Mutational study of a nanobody designed against an HD domain-containing protein

The target was an HD domain-containing protein from Acidaminococcus.

Target sequence: MDKLVLAYEVAKKFHEGQKDRAGKPYINHVKFVSDQVLPLGEEYALVGMLHDTLEDTAMDRGTLEQLFGKTVADAVALLTHDKKVPYLDYVRQIKESGNPYAIAVKKADLRNNMDLTRLPEVTEKDRERVEKYRKAYGILSEA

Starting nanobody, numbered sequentially along the chain: QVQLQESGGGLVQPGGSLRLSCAASGTDSSWDLAGWYRQAPGKERELVASIFRTVYPAYAESVEGRFTISRDNVKNTLYLQMNSLKPEDTAMYYCRDKTSRSWGQGTQVTVSS

A model of the two together, with the target as the first chain:
Amino acid sequence: MDKLVLAYEVAKKFHEGQKDRAGKPYINHVKFVSDQVLPLGEEYALVGMLHDTLEDTAMDRGTLEQLFGKTVADAVALLTHDKKVPYLDYVRQIKESGNPYAIAVKKADLRNNMDLTRLPEVTEKDRERVEKYRKAYGILSEA
Amino acid sequence: QVQLQESGGGLVQPGGSLRLSCAASGTDSSWDLAGWYRQAPGKERELVASIFRTVYPAYAESVEGRFTISRDNVKNTLYLQMNSLKPEDTAMYYCRDKTSRSWGQGTQVTVSS
Repeated sequence: MDKLVLAYEVAKKFHEGQKDRAGKPYINHVKFVSDQVLPLGEEYALVGMLHDTLEDTAMDRGTLEQLFGKTVADAVALLTHDKKVPYLDYVRQIKESGNPYAIAVKKADLRNNMDLTRLPEVTEKDRERVEKYRKAYGILSEA
Repeated sequence: QVQLQESGGGLVQPGGSLRLSCAASGTDSSWDLAGWYRQAPGKERELVASIFRTVYPAYAESVEGRFTISRDNVKNTLYLQMNSLKPEDTAMYYCRDKTSRSWGQGTQVTVSS
């Protein structure tokens, strides 16, 4: 089985029943992120497909590493937000890691999350969240 | 919730073979991603092998080439074929449904020189 096909099927199964902020199946979000980074290479697309599995599902790091290798598992771990860490500090940690997979995937993730046109109704809370995401994108874009 | 029951453990000489089985029951469990773990005395439980559905096995480096994970969806059973066993393989072996995070009760494997 092609590793990207496996990653999609694993992500679809583990995100089963989850919805994004627009009310659509969460698998659509992770596939979109994966598709955005696919031109950079297969391992980028694998990280994009799996980037929320450690944060939002029953998946564990040992299993990711066994199925997809250390490069993918390390990048997904960097993308996993420990809620004890303030969000922008977590984003700074990704930037300072120098991990090209985690940085590229987080930028794609942020671009998708900043798209207010996806929401059926935009609240003040949504606008505040997008402002935070714009700051995060700036951090990842620094030289 | 899935119920998992391991069997097939025992005492074996170095170089020998065992086949572990893990029978799943409890109806609508998906257990699409399943695996075998082991825990030796005084050590942490470690992942030995994983399989997605029936077609994509993966292994810890320490057992690759010696162990084979497989799955029979008709019998709803996960297997671990263990060949060329070493004393270092002595452990309690557990199966797990990684989708639901369910564990079995374990089966002891002892490789005695």

All structures and effects on binding described here were computational predictions, not measurements.

The first candidate carried Y59L+T99M, in CDR2 and CDR3 respectively. The starting design could not be placed reliably on the target, so neither old residue had assignable contacts. The pair was expected to strengthen the complex and became the working design. Met99 lay against target Lys13 and Phe14, while Leu59 only grazed target Gln66. The flexible, nonpolar methionine plausibly suited the aromatic ring and the lysine's hydrocarbon stem, although its contribution was not isolated.

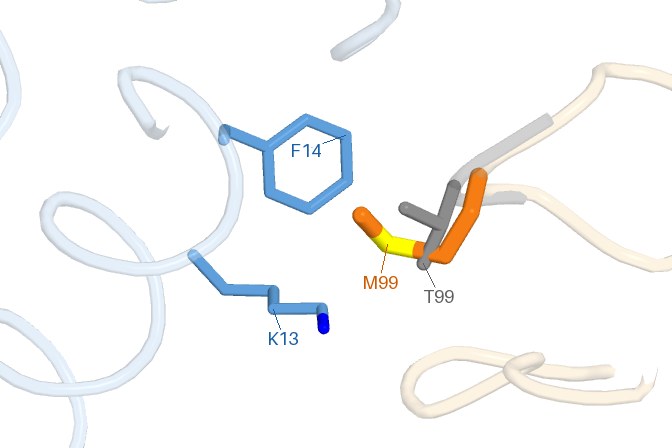
T99M beside target Lys13 and Phe14, with the old side chain in gray, the new one in orange and target residues in blue. Here and below, any dashes link polar atoms that lie close in one sampled model; the discussion ignores those that don't recur across predictions.

Y56W replaced a CDR2 tyrosine that rested on target Met1 and Leu6. When evaluated, it helped predicted binding and was carried forward. Trp56 kept those contacts and also reached target Asp2, suggesting that the larger indole ring covered more of the target's N-terminal helix.

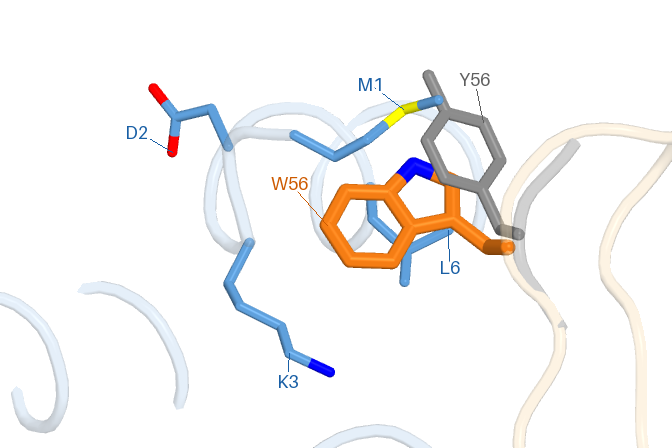
Y56W with target Met1, Asp2, Lys3 and Leu6.

R53Q+K98Q replaced Arg53 in CDR2, which formed a salt bridge with target Glu9, and Lys98 in CDR3, which touched and hydrogen-bonded to target Thr63. Tighter binding was computed, and both mutations were kept. Gln53 had no persistent contact, but Gln98 lay against target Phe14 and hydrogen-bonded to target Asp60, Thr63 and the Ala58 backbone. Binder Asp32 also gained a salt bridge to target Lys13, while binder Leu47 and Phe52 met target Thr63 and Lys13, respectively. An amide can both donate and accept hydrogen bonds, which may have suited this site, but the two mutations were not separated.

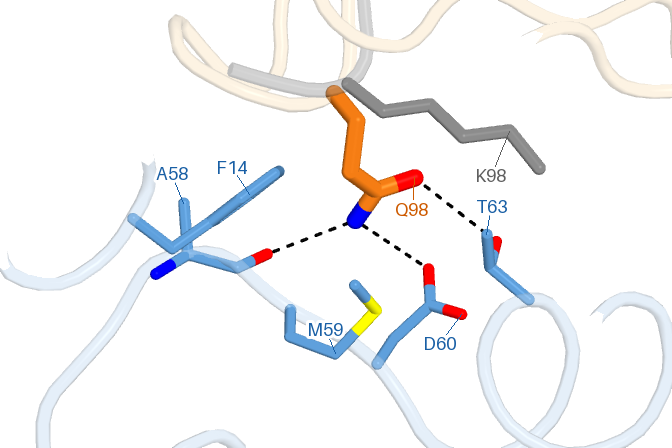
K98Q with target Phe14, Ala58, Met59, Asp60 and Thr63.

D32N+M99N altered Asp32 in CDR1, the salt-bridge partner of target Lys13, and Met99, then in contact with target Phe14. According to the structural model, binding decreased sharply, and the pair was discarded. No reliable binding arrangement remained. Neutralizing the aspartate and placing a short polar group beside an aromatic ring could each have contributed.

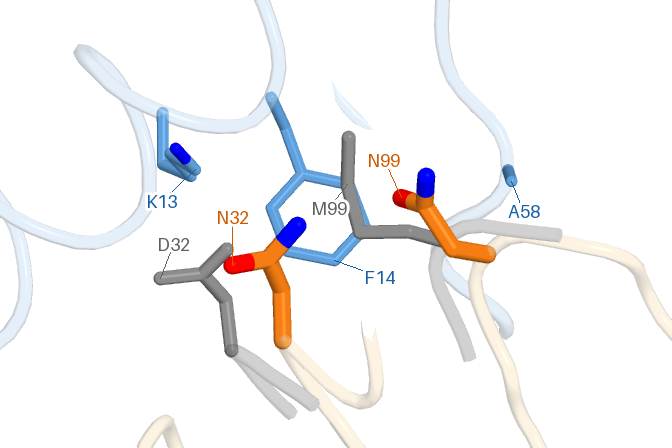
D32N+M99N with target Lys13, Phe14 and Ala58.

V55R changed a CDR2 valine with no lasting target contact. Predicted affinity increased relative to the working design, and the mutation was adopted. Arg55 made no lasting contact either, although neighboring Trp56 regained a contact with target Asp2 that had lapsed. The effect may have been indirect, since the contacts at position 55 did not explain it.

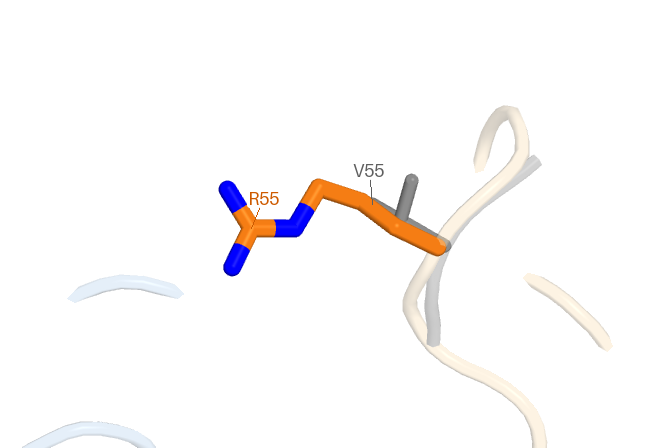
V55R, with no target residue near enough to be drawn.

L59T replaced the leucine at the margin of the interface, next to target Gln66. It was expected to leave the complex essentially unchanged, and Leu59 was retained. Thr59 brushed Gln66 just as lightly, suggesting that this position did not need a large hydrophobic side chain.

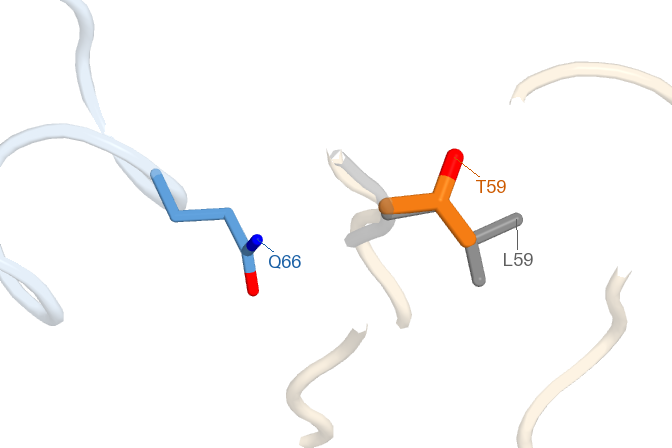
L59T beside target Gln66.

F52K+R101W changed Phe52 in CDR2, which lay across target Leu6, Glu9, Val10 and Lys13, and Arg101 in CDR3, which touched target Ala58 and hydrogen-bonded to the backbone of Thr57 and Ala58. On evaluation, the pair severely hurt predicted binding and was rejected. The nanobody could no longer be positioned with confidence. Lysine presumably fitted poorly on a partly hydrophobic helix face, and tryptophan could not reproduce arginine's hydrogen bonding, so either might have been responsible.

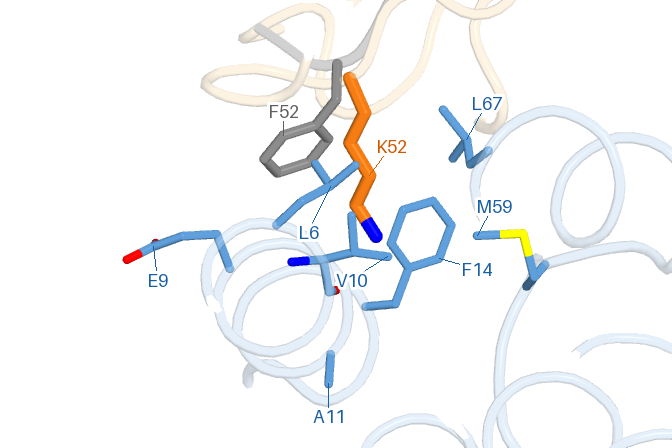
F52K, laid onto the earlier design's pose, with target Leu6, Glu9, Val10, Ala11, Phe14, Met59 and Leu67.

L59F+R101S changed Leu59, in slight contact with target Gln66, and the same arginine bonded to the target's Thr57–Ala58 loop. Much weaker binding was computed, and the working design stood. Phe59 remained peripheral, whereas Ser101 had no stable contact with the target. Serine was probably too short to reach the loop backbone, making it the likelier cause, though it was not tested alone.

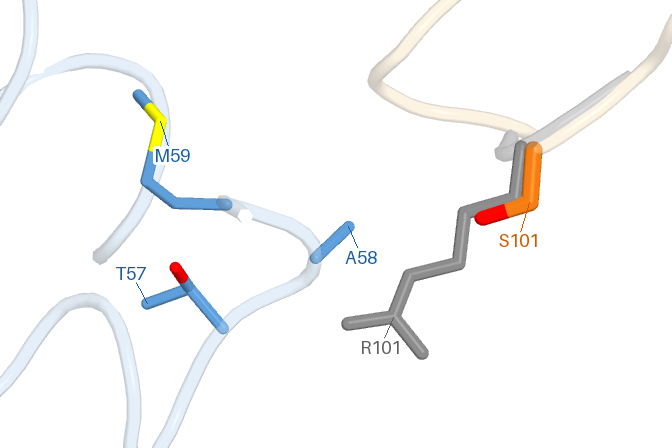
R101S with target Thr57, Ala58 and Met59.

L33V+L59Y paired another change beside target Gln66 with replacement of Leu33 in CDR1, which nestled among target Phe14, Met59, Thr63 and Leu67. The model indicated a large decrease in binding, and neither mutation was kept. Val33 reached only Phe14, Tyr59 still skimmed Gln66, and binder Arg101 lost its hydrogen bond to target Ala58. The shorter valine probably left this largely hydrophobic pocket underfilled.

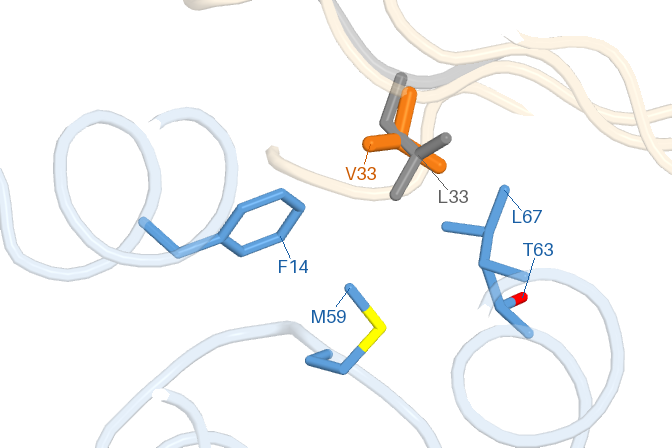
L33V with target Phe14, Met59, Thr63 and Leu67.

L59Y+M99T restored the starting residues in place of Leu59, near target Gln66, and Met99, against target Lys13 and Phe14. Predicted affinity fell far below that of the working design, which was retained. Tyr59 stayed marginal, and Thr99 made only glancing contact with target Phe14 and Ala58. Binder Gln98 settled against target Thr63 but lost its Phe14 contact and its bond to the Ala58 backbone. Methionine's reach may therefore have helped seat its neighbor as well, although a cost from Tyr59 could not be excluded.

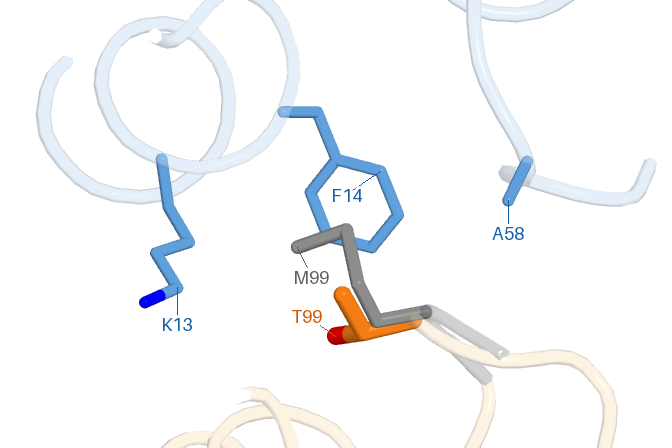
M99T with target Lys13, Phe14 and Ala58.

L33F+M99I changed two residues that met target Phe14, with Leu33 also touching target Met59, Thr63 and Leu67, and Met99 touching target Lys13. The pair was expected to weaken the complex greatly and was set aside. No dependable placement on the target emerged. Both replacements were hydrophobic, so shape was the likely problem: phenylalanine may have crowded the pocket, or branched isoleucine may have lacked methionine's reach.

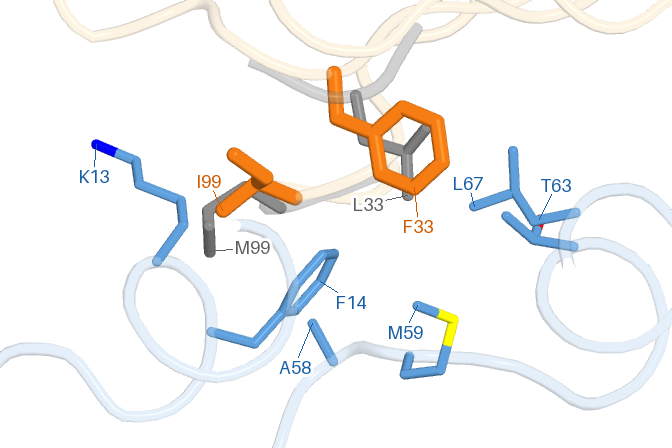
L33F+M99I with target Lys13, Phe14, Ala58, Met59, Thr63 and Leu67.

W56Y+M99F replaced Trp56, by then resting on target Asp2, Val5 and Leu6, and Met99, on target Lys13 and Phe14. Evaluation showed a heavy loss of predicted binding, and the candidate was dropped. Tyr56 touched only Leu6, consistent with the earlier advantage of tryptophan. Phe99 kept methionine's partners, but binder Phe52 lost target Lys13, and binder Gln98 lost target Phe14 and its Ala58 backbone bond. The rigid ring at position 99 may have displaced these residues.

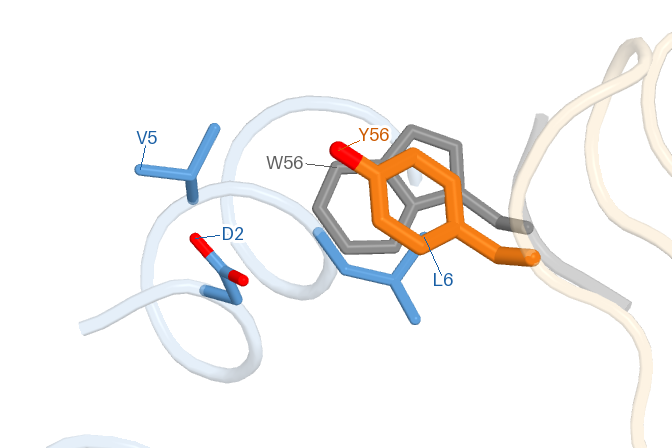
W56Y with target Asp2, Val5 and Leu6.

L59Q+Q98Y changed Leu59, at the edge of target Gln66, and Gln98, which touched target Phe14 and hydrogen-bonded to target Ala58, Asp60 and Thr63. Binding was computed to be far weaker, so the working design was unchanged. Gln59 remained peripheral, and Tyr98 kept only Thr63, touching it and hydrogen-bonding to it. Binder Leu33, Trp56 and Arg101 lost target Leu67, Val5 and Thr57, respectively. Tyrosine was probably too bulky for a site that had accommodated a slender amide.

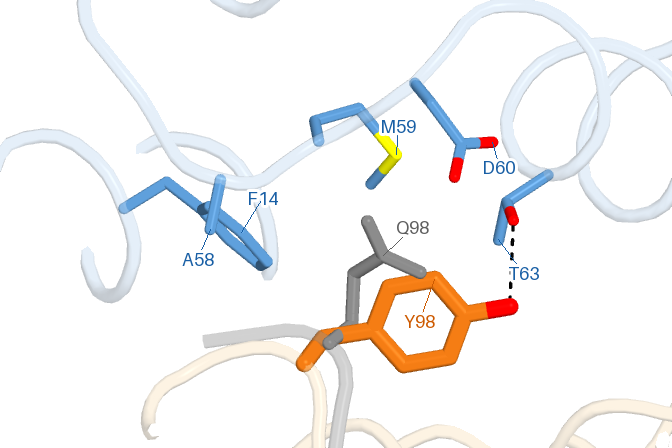
Q98Y with target Phe14, Ala58, Met59, Asp60 and Thr63.

M99F+R101G replaced the methionine on target Lys13 and Phe14 and the arginine holding the backbone of target Thr57 and Ala58. According to the model, binding dropped steeply, and the pair was not adopted. Phe99 again preserved the local contacts, but Gly101 scarcely met Ala58. Binder Tyr37 gained a hydrogen bond to target Asp60, while binder Trp56 lost target Asp2 and Val5, and binder Gln98 again lost its Ala58 bond. Removing the arginine side chain probably released the loop, and Phe99 may have added to the cost.

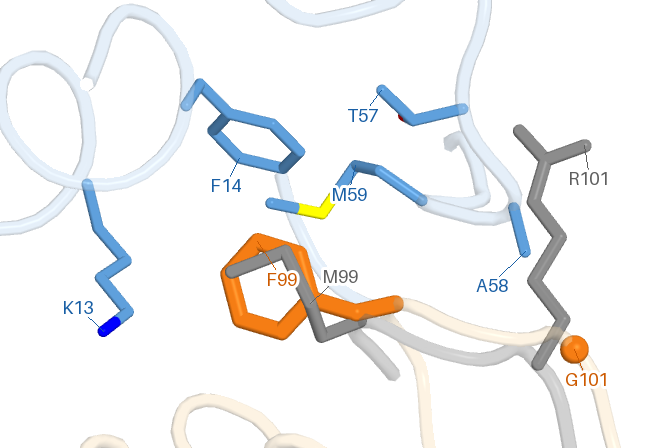
M99F+R101G with target Lys13, Phe14, Thr57, Ala58 and Met59.

S50W replaced a CDR2 serine that hydrogen-bonded to target Gln66 through both backbone and side chain. Predicted affinity decreased greatly against the working design, and Ser50 was kept. Trp50 contacted target Leu6 and Leu67 instead. Binder Gln98 gained contact with target Thr63, and binder Arg101 a bond to the target Met59 backbone, but binder Leu33 lost target Met59 and Thr63, and binder Trp56 lost target Asp2. The indole apparently sacrificed the Gln66 bonds and pushed Leu33 partly out of its pocket.

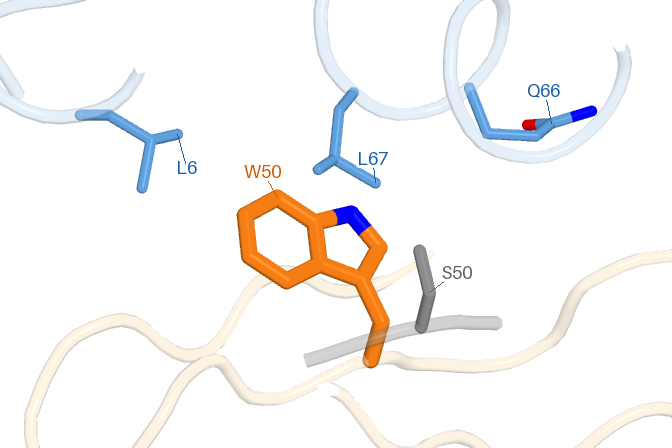
S50W with target Leu6, Gln66 and Leu67.

The best design overall was the one reached with V55R, carrying R53Q+V55R+Y56W+Y59L+K98Q+T99M. It had a confidently modelled interface and was predicted to bind far better than the start.

Final sequence: QVQLQESGGGLVQPGGSLRLSCAASGTDSSWDLAGWYRQAPGKERELVASIFQTRWPALAESVEGRFTISRDNVKNTLYLQMNSLKPEDTAMYYCRDQMSRSWGQGTQVTVSS

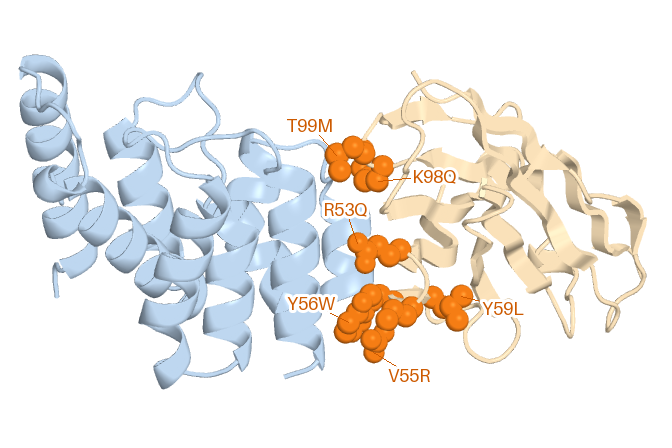
The final complex, with the target in pale blue, the binder in pale orange and side chains that differ from the start as orange spheres.

In sum, the predictions favored closely fitted nonpolar side chains on the target's helices: leucine at binder position 33 among Phe14, Met59, Thr63 and Leu67, phenylalanine at 52 across Leu6, Glu9, Val10 and Lys13, tryptophan at 56 over Asp2, Val5 and Leu6, and flexible methionine at 99 against Lys13 and Phe14. Around these, they favored an acidic residue at 32 for target Lys13, a small hydrogen-bonding serine at 50 for target Gln66, and glutamine at 98 with arginine at 101 for the target's Thr57–Asp60 loop. In supporting contacts that were never varied, binder Arg96 formed a salt bridge with target Asp60, and binder Tyr37, Leu47, Val48 and Ala58 lined the target helix bearing Thr63, Gln66 and Leu67. Binder position 59 accepted leucine or threonine alike.

The predictions argued against bulky rings at binder positions 33, 50, 98 and 99, shorter side chains at 33, 56, 99 and 101, a charge at 52, and loss of the charge at 32 or 101. Among these positions, only 50 and 56 were tested singly, so the other preferences remained inferences from paired mutations.